# Reading the interface between a nanobody and ThiS

The target is the sulfur carrier protein ThiS from Clostridia: MEIILNGEKEVLSEEKTVLQLLAGLELNPEVVTININGNVVPKGEYAAIKLTNGDEVDVLMFMGGGY

The starting binder is a nanobody of 126 residues: QVQLQESGGGLVQAGGSLRLSCAASERISSLYLMGWFRQGPGKEREFAAAIKISNGVAYYADSVKGRFTISRDNDKNTVYLQMNSLKPDDTAVYYCAAARGGILDSGNTNSPDLYWGQGTQVTVSS

In silico complex, binder last:
């Protein structure tokens, strides 16, 4: 199956949940913001929401720091 | 190389409003995210708001949610921050940021896909 991940095509060898996608990217689910097809995904739903073919997925980070 | 120019900062009384603008040197449709960070006296730069350029979906820090609104005007290559119900704690230099990817990170200013303006001062008096 194929998704659009941060504006680029990404081929998935198998069906994945949002949480499984993040694990494969080695990203901490506590520090990302996820949007699928224009809808923000609450962190409590990451394990339950399955990606479907053609999904536009944004994996975003907004990080502070620096003087 | 994208250049960002902020405007609209100034002195305002608590409870007041200001609208910041950030003009980009290229079409903002070539950018993935634009947003605003702010740095108050003696504090680290912190995230305030961001917008995904392609669809207009906005994201806010908890400290500004409900009071600030980010928007974009692709025709003017400009992003706006409408700041309402301003508080003295909102006093800061406000920096426009833009990215070609999904990360806005003020702690790593050497990222090749991340661009910053020079900042505009907002001062909220009691």
């Amino acid at each position: 199956m194929e998704i659009i991940l941060n504006g680029e095509k990404e081929v998935l060898s198998e069906e994945k949940t949002v949480l499984q996608l993040l694990a494969g990217l080695e990203l901490n689910p506590e520090v990302v913001t996820i949007n699928i097809n224009g809808n923000v995904v609450p962190k409590g739903e990451y394990a339950a929401i399955k990606l479907t073919n053609g999904d536009e997925v944004d994996v975003l980070m907004f990080m502070g720091g620096g003087y | 190389q994208v250049q960002l120019q902020e405007s609209g900062g100034g002195l305002v009384q608590a409870g007041g409003s200001l609208r910041l603008s950030c003009a980009a040197s290229e079409r903002i449709s070539s950018l993935y995210l634009m947003g605003w960070f702010r740095q108050g006296p003696g504090k680290e730069r912190e995230f305030a708001a961001a917008i995904k350029i392609s669809n207009g979906v906005a994201y806010y820090a908890d400290s500004v949610k409900g009071r600030f609104t980010i928007s974009r005007d692709n025709d003017k290559n400009t992003v706006y921050l409408q700041m309402n119900s301003l508080k003295p704690d909102d006093t800061a230099v406000y920096y426009c940021a833009a990215a070609r990817g999904g990360i806005l990170d003020s702690g790593n200013t050497n990222s090749p896909d991340l661009y910053w303006g020079q900042g505009t001062q907002v001062t909220v008096s009691s």

All structures and binding effects described here are computed, and none has been measured. Residues are numbered sequentially along each chain, without an antibody numbering scheme.

The site centers on the target's strand from D58 to M63 and the glycine-rich tail that follows. Beside these lie target N6 and a patch formed by T33, N35, G38 and V40.

In the starting model, the binder's CDR3 loop runs along the strand, with G102, L104 and S106 hydrogen bonding backbone to backbone with target M61 and M63. Binder L33, F47, A50 and Y59 cover target L60 and F62, while Y32 in CDR1 and K52 in CDR2 meet target D58. Framework residues E44 and R45 reach target G65. Each mutant is made from the current lead, initially this starting design, and compared with it.

## 1. L104W

When introduced into this binder, L104W is predicted to impair binding. The leucine rests against target F62 while its backbone pairs with target M61 and M63. Tryptophan still reaches F62 and M61, but the M63 bond goes and the pose shifts, also separating binder G102 and I103 from M61. The large ring probably disturbs the strand pairing, and new bonds to target N6 do not compensate.

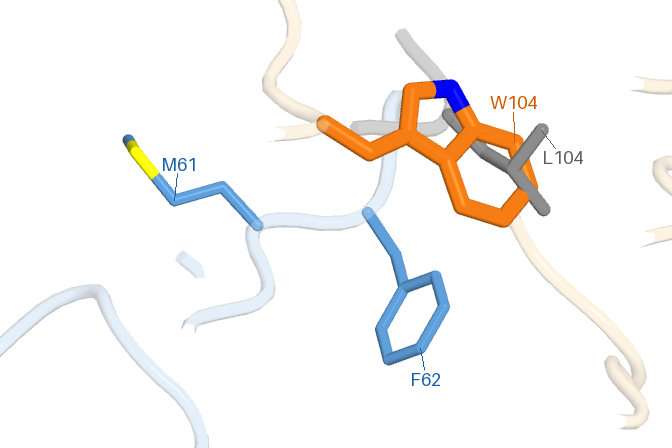
L104W beside target M61 and F62, with the old binder laid onto the new pose, the old side chain gray, the new one orange and target residues blue. Throughout, dashed lines are the polar contacts of just the one model drawn; a bond that most other predictions lack is treated as absent in the text.

## 2. Y32F and L104Y

On this prediction, Y32F with L104Y would make binding weaker. Phenylalanine 32 lies against target N6, D58 and L60 but lacks the hydroxyl that bonded to D58. Tyrosine 104 only grazes the strand, losing the leucine's backbone bonds. The pose shifts, and binder E44 and R45 leave target G65. Either substitution could contribute.

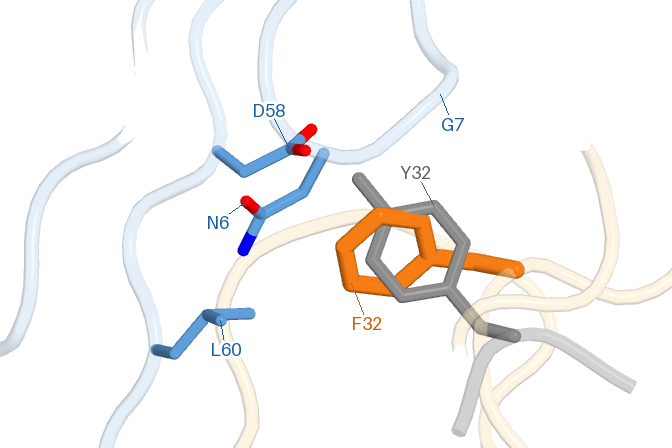
Y32F with target N6, G7, D58 and L60.

## 3. S106D

The S106D mutant is modelled as a worse binder than the current lead. Serine hydrogen bonds to the backbone of target M63 and G65, whereas aspartate merely brushes the tail. A likely reason is that a carboxylate cannot donate a hydrogen bond as a hydroxyl can, and is repelled by backbone carbonyls.

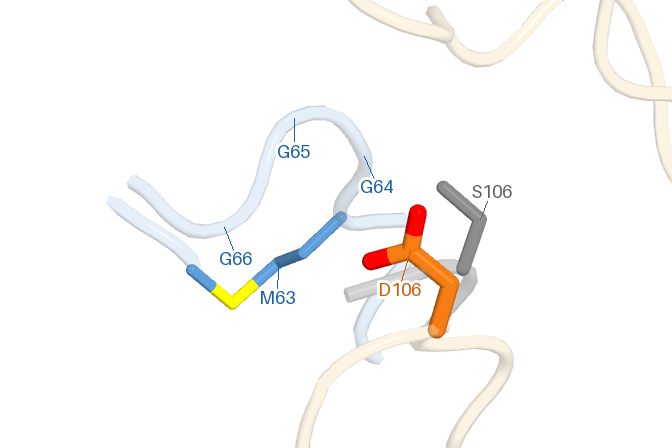
S106D with target M63, G64, G65 and G66.

## 4. Y32G and L104R

The computed effect of Y32G with L104R is strongly unfavorable. No reliable pose emerges, so new contacts cannot be read. Glycine removes the side chain that met target N6 and D58, and arginine brings charge to a position that faced the nonpolar target F62. Both are plausible costs.

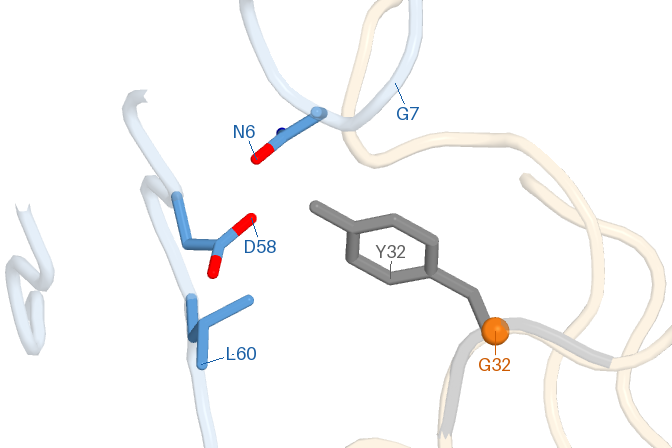
Y32G with target N6, G7, D58 and L60, the mutant laid onto the earlier design's pose.

## 5. Y59F

Y59F is predicted to impair binding. The CDR2 ring still covers target T33, L60 and F62, and now also lies against N35 and V40, but the hydrogen bond to N35 disappears. Since only a hydroxyl is removed, that bond appears to be worth more than the added packing.

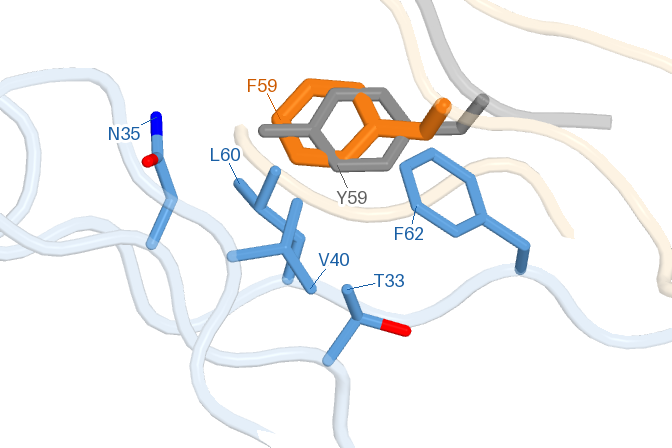
Y59F with target T33, N35, V40, L60 and F62.

## 6. Y59S and L104V

Together, Y59S and L104V would be expected to weaken binding. The binder adopts a different pose, in which serine 59 touches target G38 and valine 104 has no lasting hold on the target. Shrinking both side chains that faced target F62 may leave too little to anchor the original arrangement.

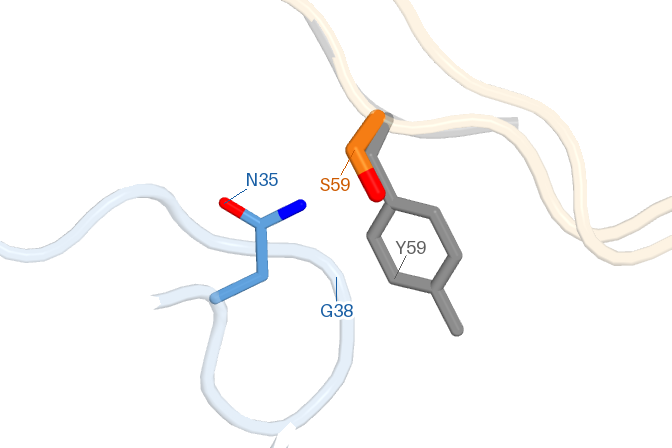
Y59S with target N35 and G38, the old binder laid onto the new pose.

## 7. Y59E and I103F

The mutant carrying Y59E and I103F is predicted to be a far worse binder than the current lead, and its placement is uncertain. Glutamate puts a charge where the tyrosine covered target L60 and F62, while phenylalanine enlarges the CDR3 residue beside target M61. Their separate effects are unknown.

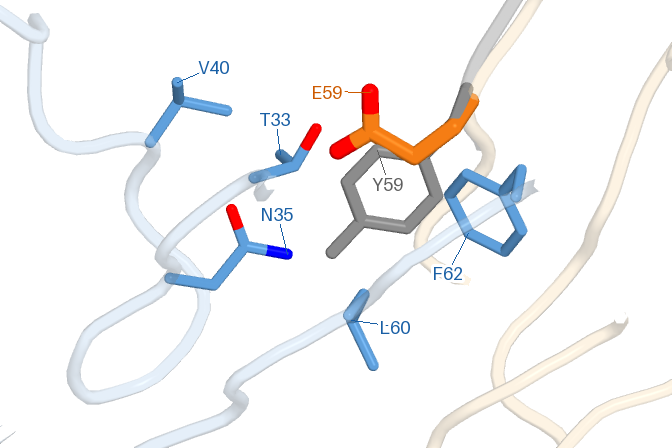
Y59E with target T33, N35, V40, L60 and F62.

## 8. Y32T and K52E

For Y32T with K52E, the computed effect is about neutral. Threonine gives up the tyrosine's contacts with target N6 and D58. Glutamate forfeits the lysine's salt bridges to target E56 and D58 and sits near the like charge of D58. However, it bonds to target N35 and touches L60, while binder V57 and Y59 gain contact with target G38 and V40, respectively. These gains may offset the losses, but the current lead is retained.

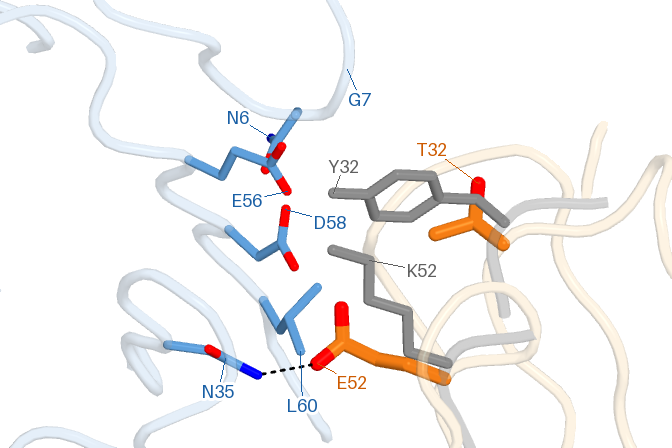
K52E and Y32T with target N6, N35, E56, D58 and L60.

## 9. L104F and G107E

Introducing L104F and G107E impairs predicted binding. Phenylalanine keeps the contact with target F62 and the backbone bond to M61 but, like tryptophan, loses the bond to M63. Glutamate 107 skims the target's tail much as glycine did. The contacts point toward position 104, although the pair does not isolate it.

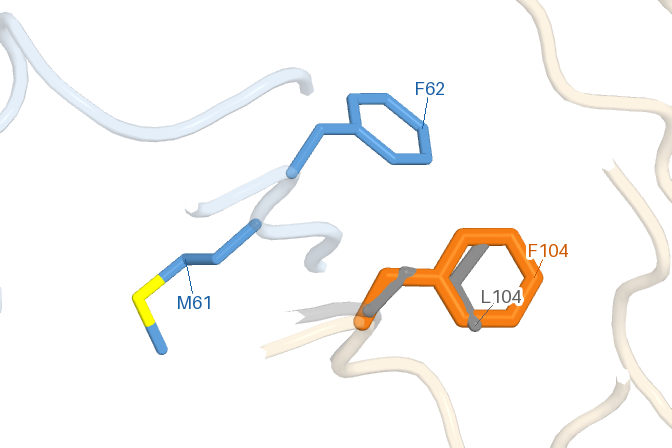
L104F with target M61 and F62.

## 10. L33F and Y59F

On this prediction, L33F with Y59F would make binding much weaker, and no dependable pose is found. Y59F alone costs less and leaves the binder in place, so L33F seems to add to the damage. A rigid ring may not fit where the leucine met target L60.

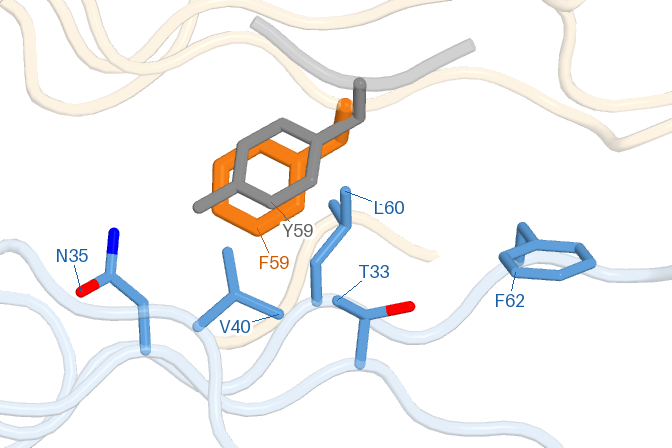
Y59F with target T33, N35, V40, L60 and F62.

## 11. D105K

The D105K mutant is a worse binder than the current lead in the model. Both side chains lie against target M63, and binder F37 even gains a contact with target G64. These contacts do not explain the cost of reversing the charge.

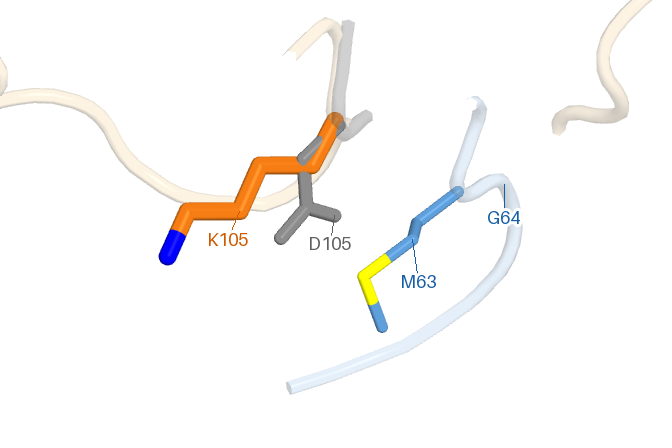
D105K with target M63 and G64.

## 12. Y32L and L104V

The predicted effect of Y32L with L104V is unfavorable. Leucine 32 still touches target N6 but cannot bond to D58. Valine 104 here preserves the backbone pairing and the contact with target F62, and binder S106 adds a bond to target M63. The missing D58 bond or a poorer fit of the shorter valine could be responsible.

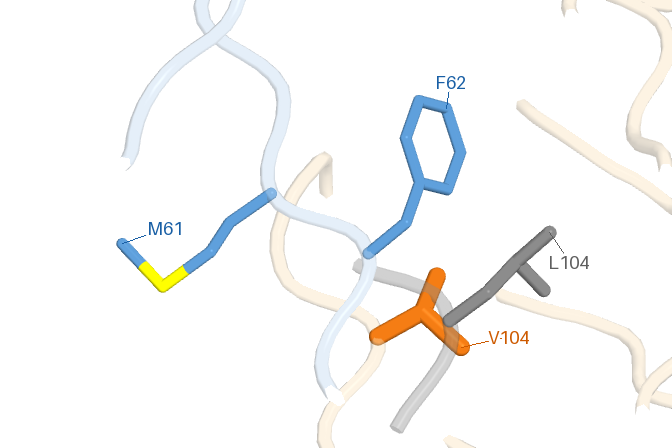
L104V with target M61 and F62.

## 13. V57Y and G102P

When introduced together, V57Y and G102P are predicted to improve binding. Valine 57 hardly reaches the target, whereas tyrosine settles against target G38 and V40. Proline 102 keeps the backbone bond to target M61, adds contact with N6 and L60, and may also stiffen CDR3. Binder Y59 gains target V40, although binder L33 loses target L60. Either substitution may supply the benefit, and both pass into the current lead.

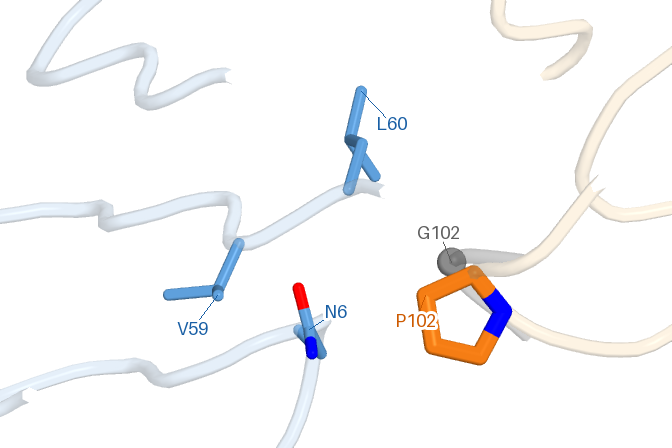
G102P with target N6, V59 and L60.

## 14. Y57H and S106N

Y57H with S106N would be expected to make binding much weaker. The smaller histidine touches target G38 but no longer V40. Asparagine 106 retains the main-chain pairing with target M63 and rests against G64, but loses the serine's other bonds to the backbone of M63 and G65. Weakening both ends of the interface may explain the size of the drop.

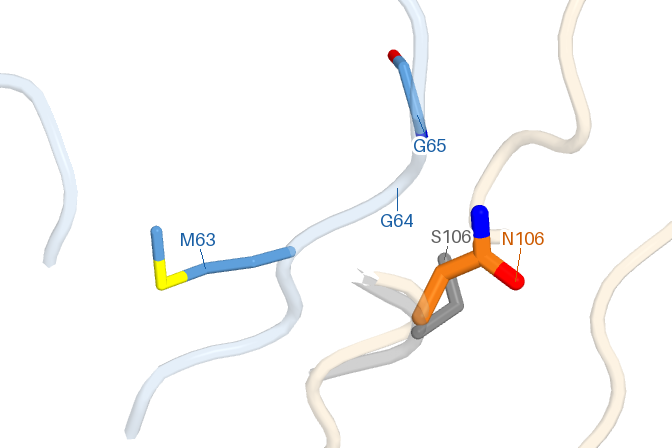
S106N with target M63, G64 and G65.

## 15. K52H and Y57I

The mutant with K52H and Y57I is predicted to bind less well than the current lead. Histidine 52 replaces the salt bridges to target E56 and D58 with a hydrogen bond to D58, and isoleucine 57 keeps target G38 but loses V40. Since the earlier pair containing K52E is tolerated, the salt bridges cannot be assumed to be the cause.

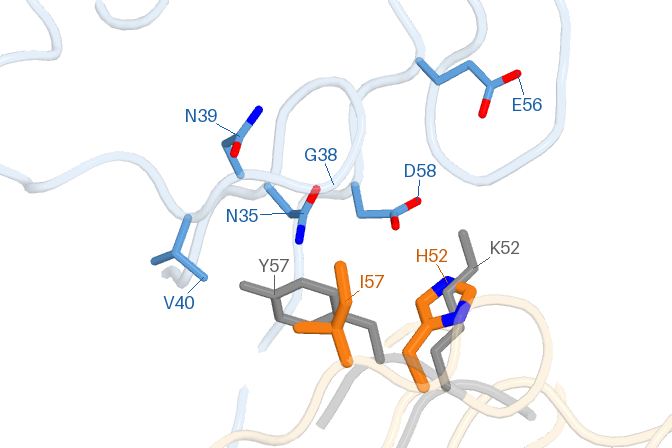
Y57I and K52H with target N35, G38, V40, E56 and D58.

## 16. L31F

The computed effect of L31F is favorable. Neither side chain at this CDR1 position stays in contact with the target, but nearby binder L33 regains target L60. The benefit may therefore be indirect, arising from how the loop sits. L31F joins the current lead.

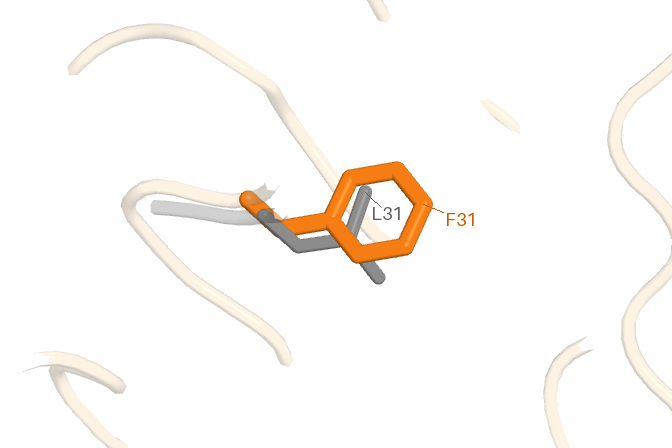
L31F, with no target residue close enough to be drawn.

## 17. G107N

G107N has essentially no effect on predicted binding. The glycine, which in the current lead pairs with the backbone of target G65, gives way to an asparagine that bonds to the backbone of G64. Binder F37 gains target M63 while binder R45 loses target Y67. The exchange looks even, and glycine stays.

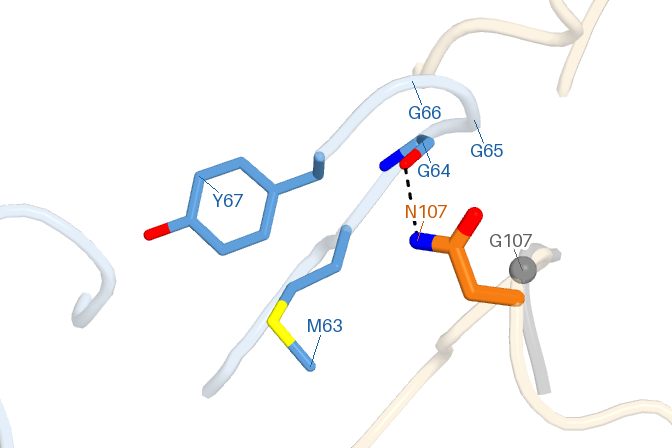
G107N with target M63, G64, G65, G66 and Y67.

## 18. N55D and L104M

On this prediction, N55D with L104M would make binding stronger. Position 55 has no persistent target contact before or after, and methionine 104 keeps the leucine's backbone bonds to target M61 and M63 and its contact with F62. A flexible, unbranched chain may fit more comfortably, but the contacts neither explain the gain nor assign it. Both substitutions enter the current lead.

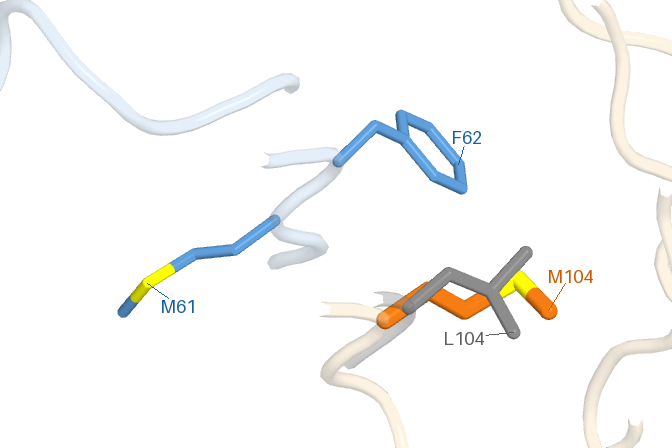
L104M with target M61 and F62.

## 19. Y32F and Y59R

The Y32F and Y59R mutant is modelled as a far worse binder than the current lead. Phenylalanine 32 touches target N6 and L60 but loses the D58 bond. Arginine 59 keeps target T33 and F62 while giving up V40, L60 and the N35 bond. It seems a poor stand-in for the flat ring, though Y32F may share the cost.

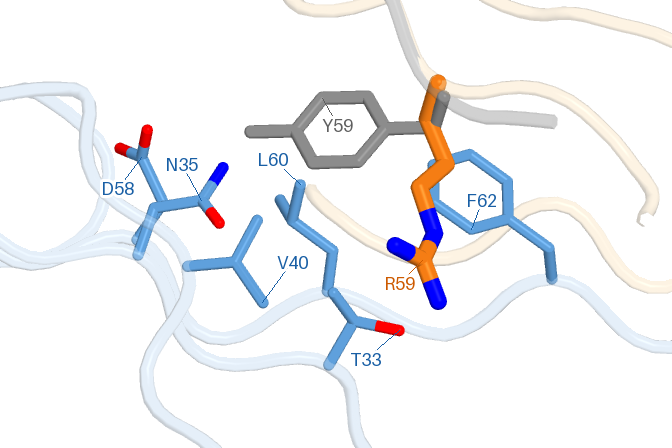
Y59R with target T33, N35, V40, D58, L60 and F62.

## The resulting design

The best design carries L31F, N55D, V57Y, G102P and L104M. It is predicted to bind far better than the start, with a confidently modelled interface.

Its sequence is: QVQLQESGGGLVQAGGSLRLSCAASERISSFYLMGWFRQGPGKEREFAAAIKISDGYAYYADSVKGRFTISRDNDKNTVYLQMNSLKPDDTAVYYCAAARGPIMDSGNTNSPDLYWGQGTQVTVSS

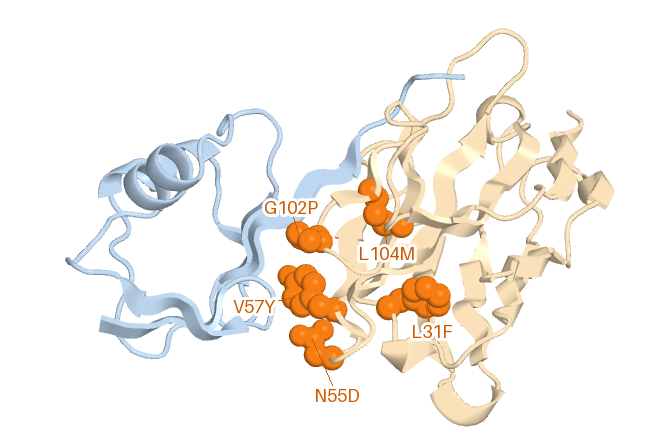
The whole final complex, with the target pale blue, the binder pale orange and side chains that differ from the start as orange spheres.

## What this target wants from a binder

The predictions favor a CDR3 that pairs with the backbone of target M61, M63 and G65. Binder position 104 suits a flexible nonpolar side chain against target F62, such as methionine or leucine, and every mutant with an aromatic ring, valine or arginine there fares worse. Position 106 favors serine, whose small hydroxyl can bond to the tail's backbone. Aspartate is preferred to lysine at 105, while 107 accepts glycine or asparagine.

Around target L60 and F62, the models favor leucine at binder position 33 and tyrosine at 59, where the ring covers nonpolar surface and the hydroxyl reaches target N35. Tyrosine at 57 and proline at 102, favorable as a pair, extend the contact toward target V40 and N6. Binder Y32 and K52 suit target D58, although their joint replacement can be tolerated. Away from direct contact, phenylalanine at 31 helps, and aspartate at 55 is supported only alongside M104.

The changes to avoid, on these predictions, are those that loosen the strand pairing, remove the hydroxyl at binder position 59 or 106, or bring charge against target L60 and F62.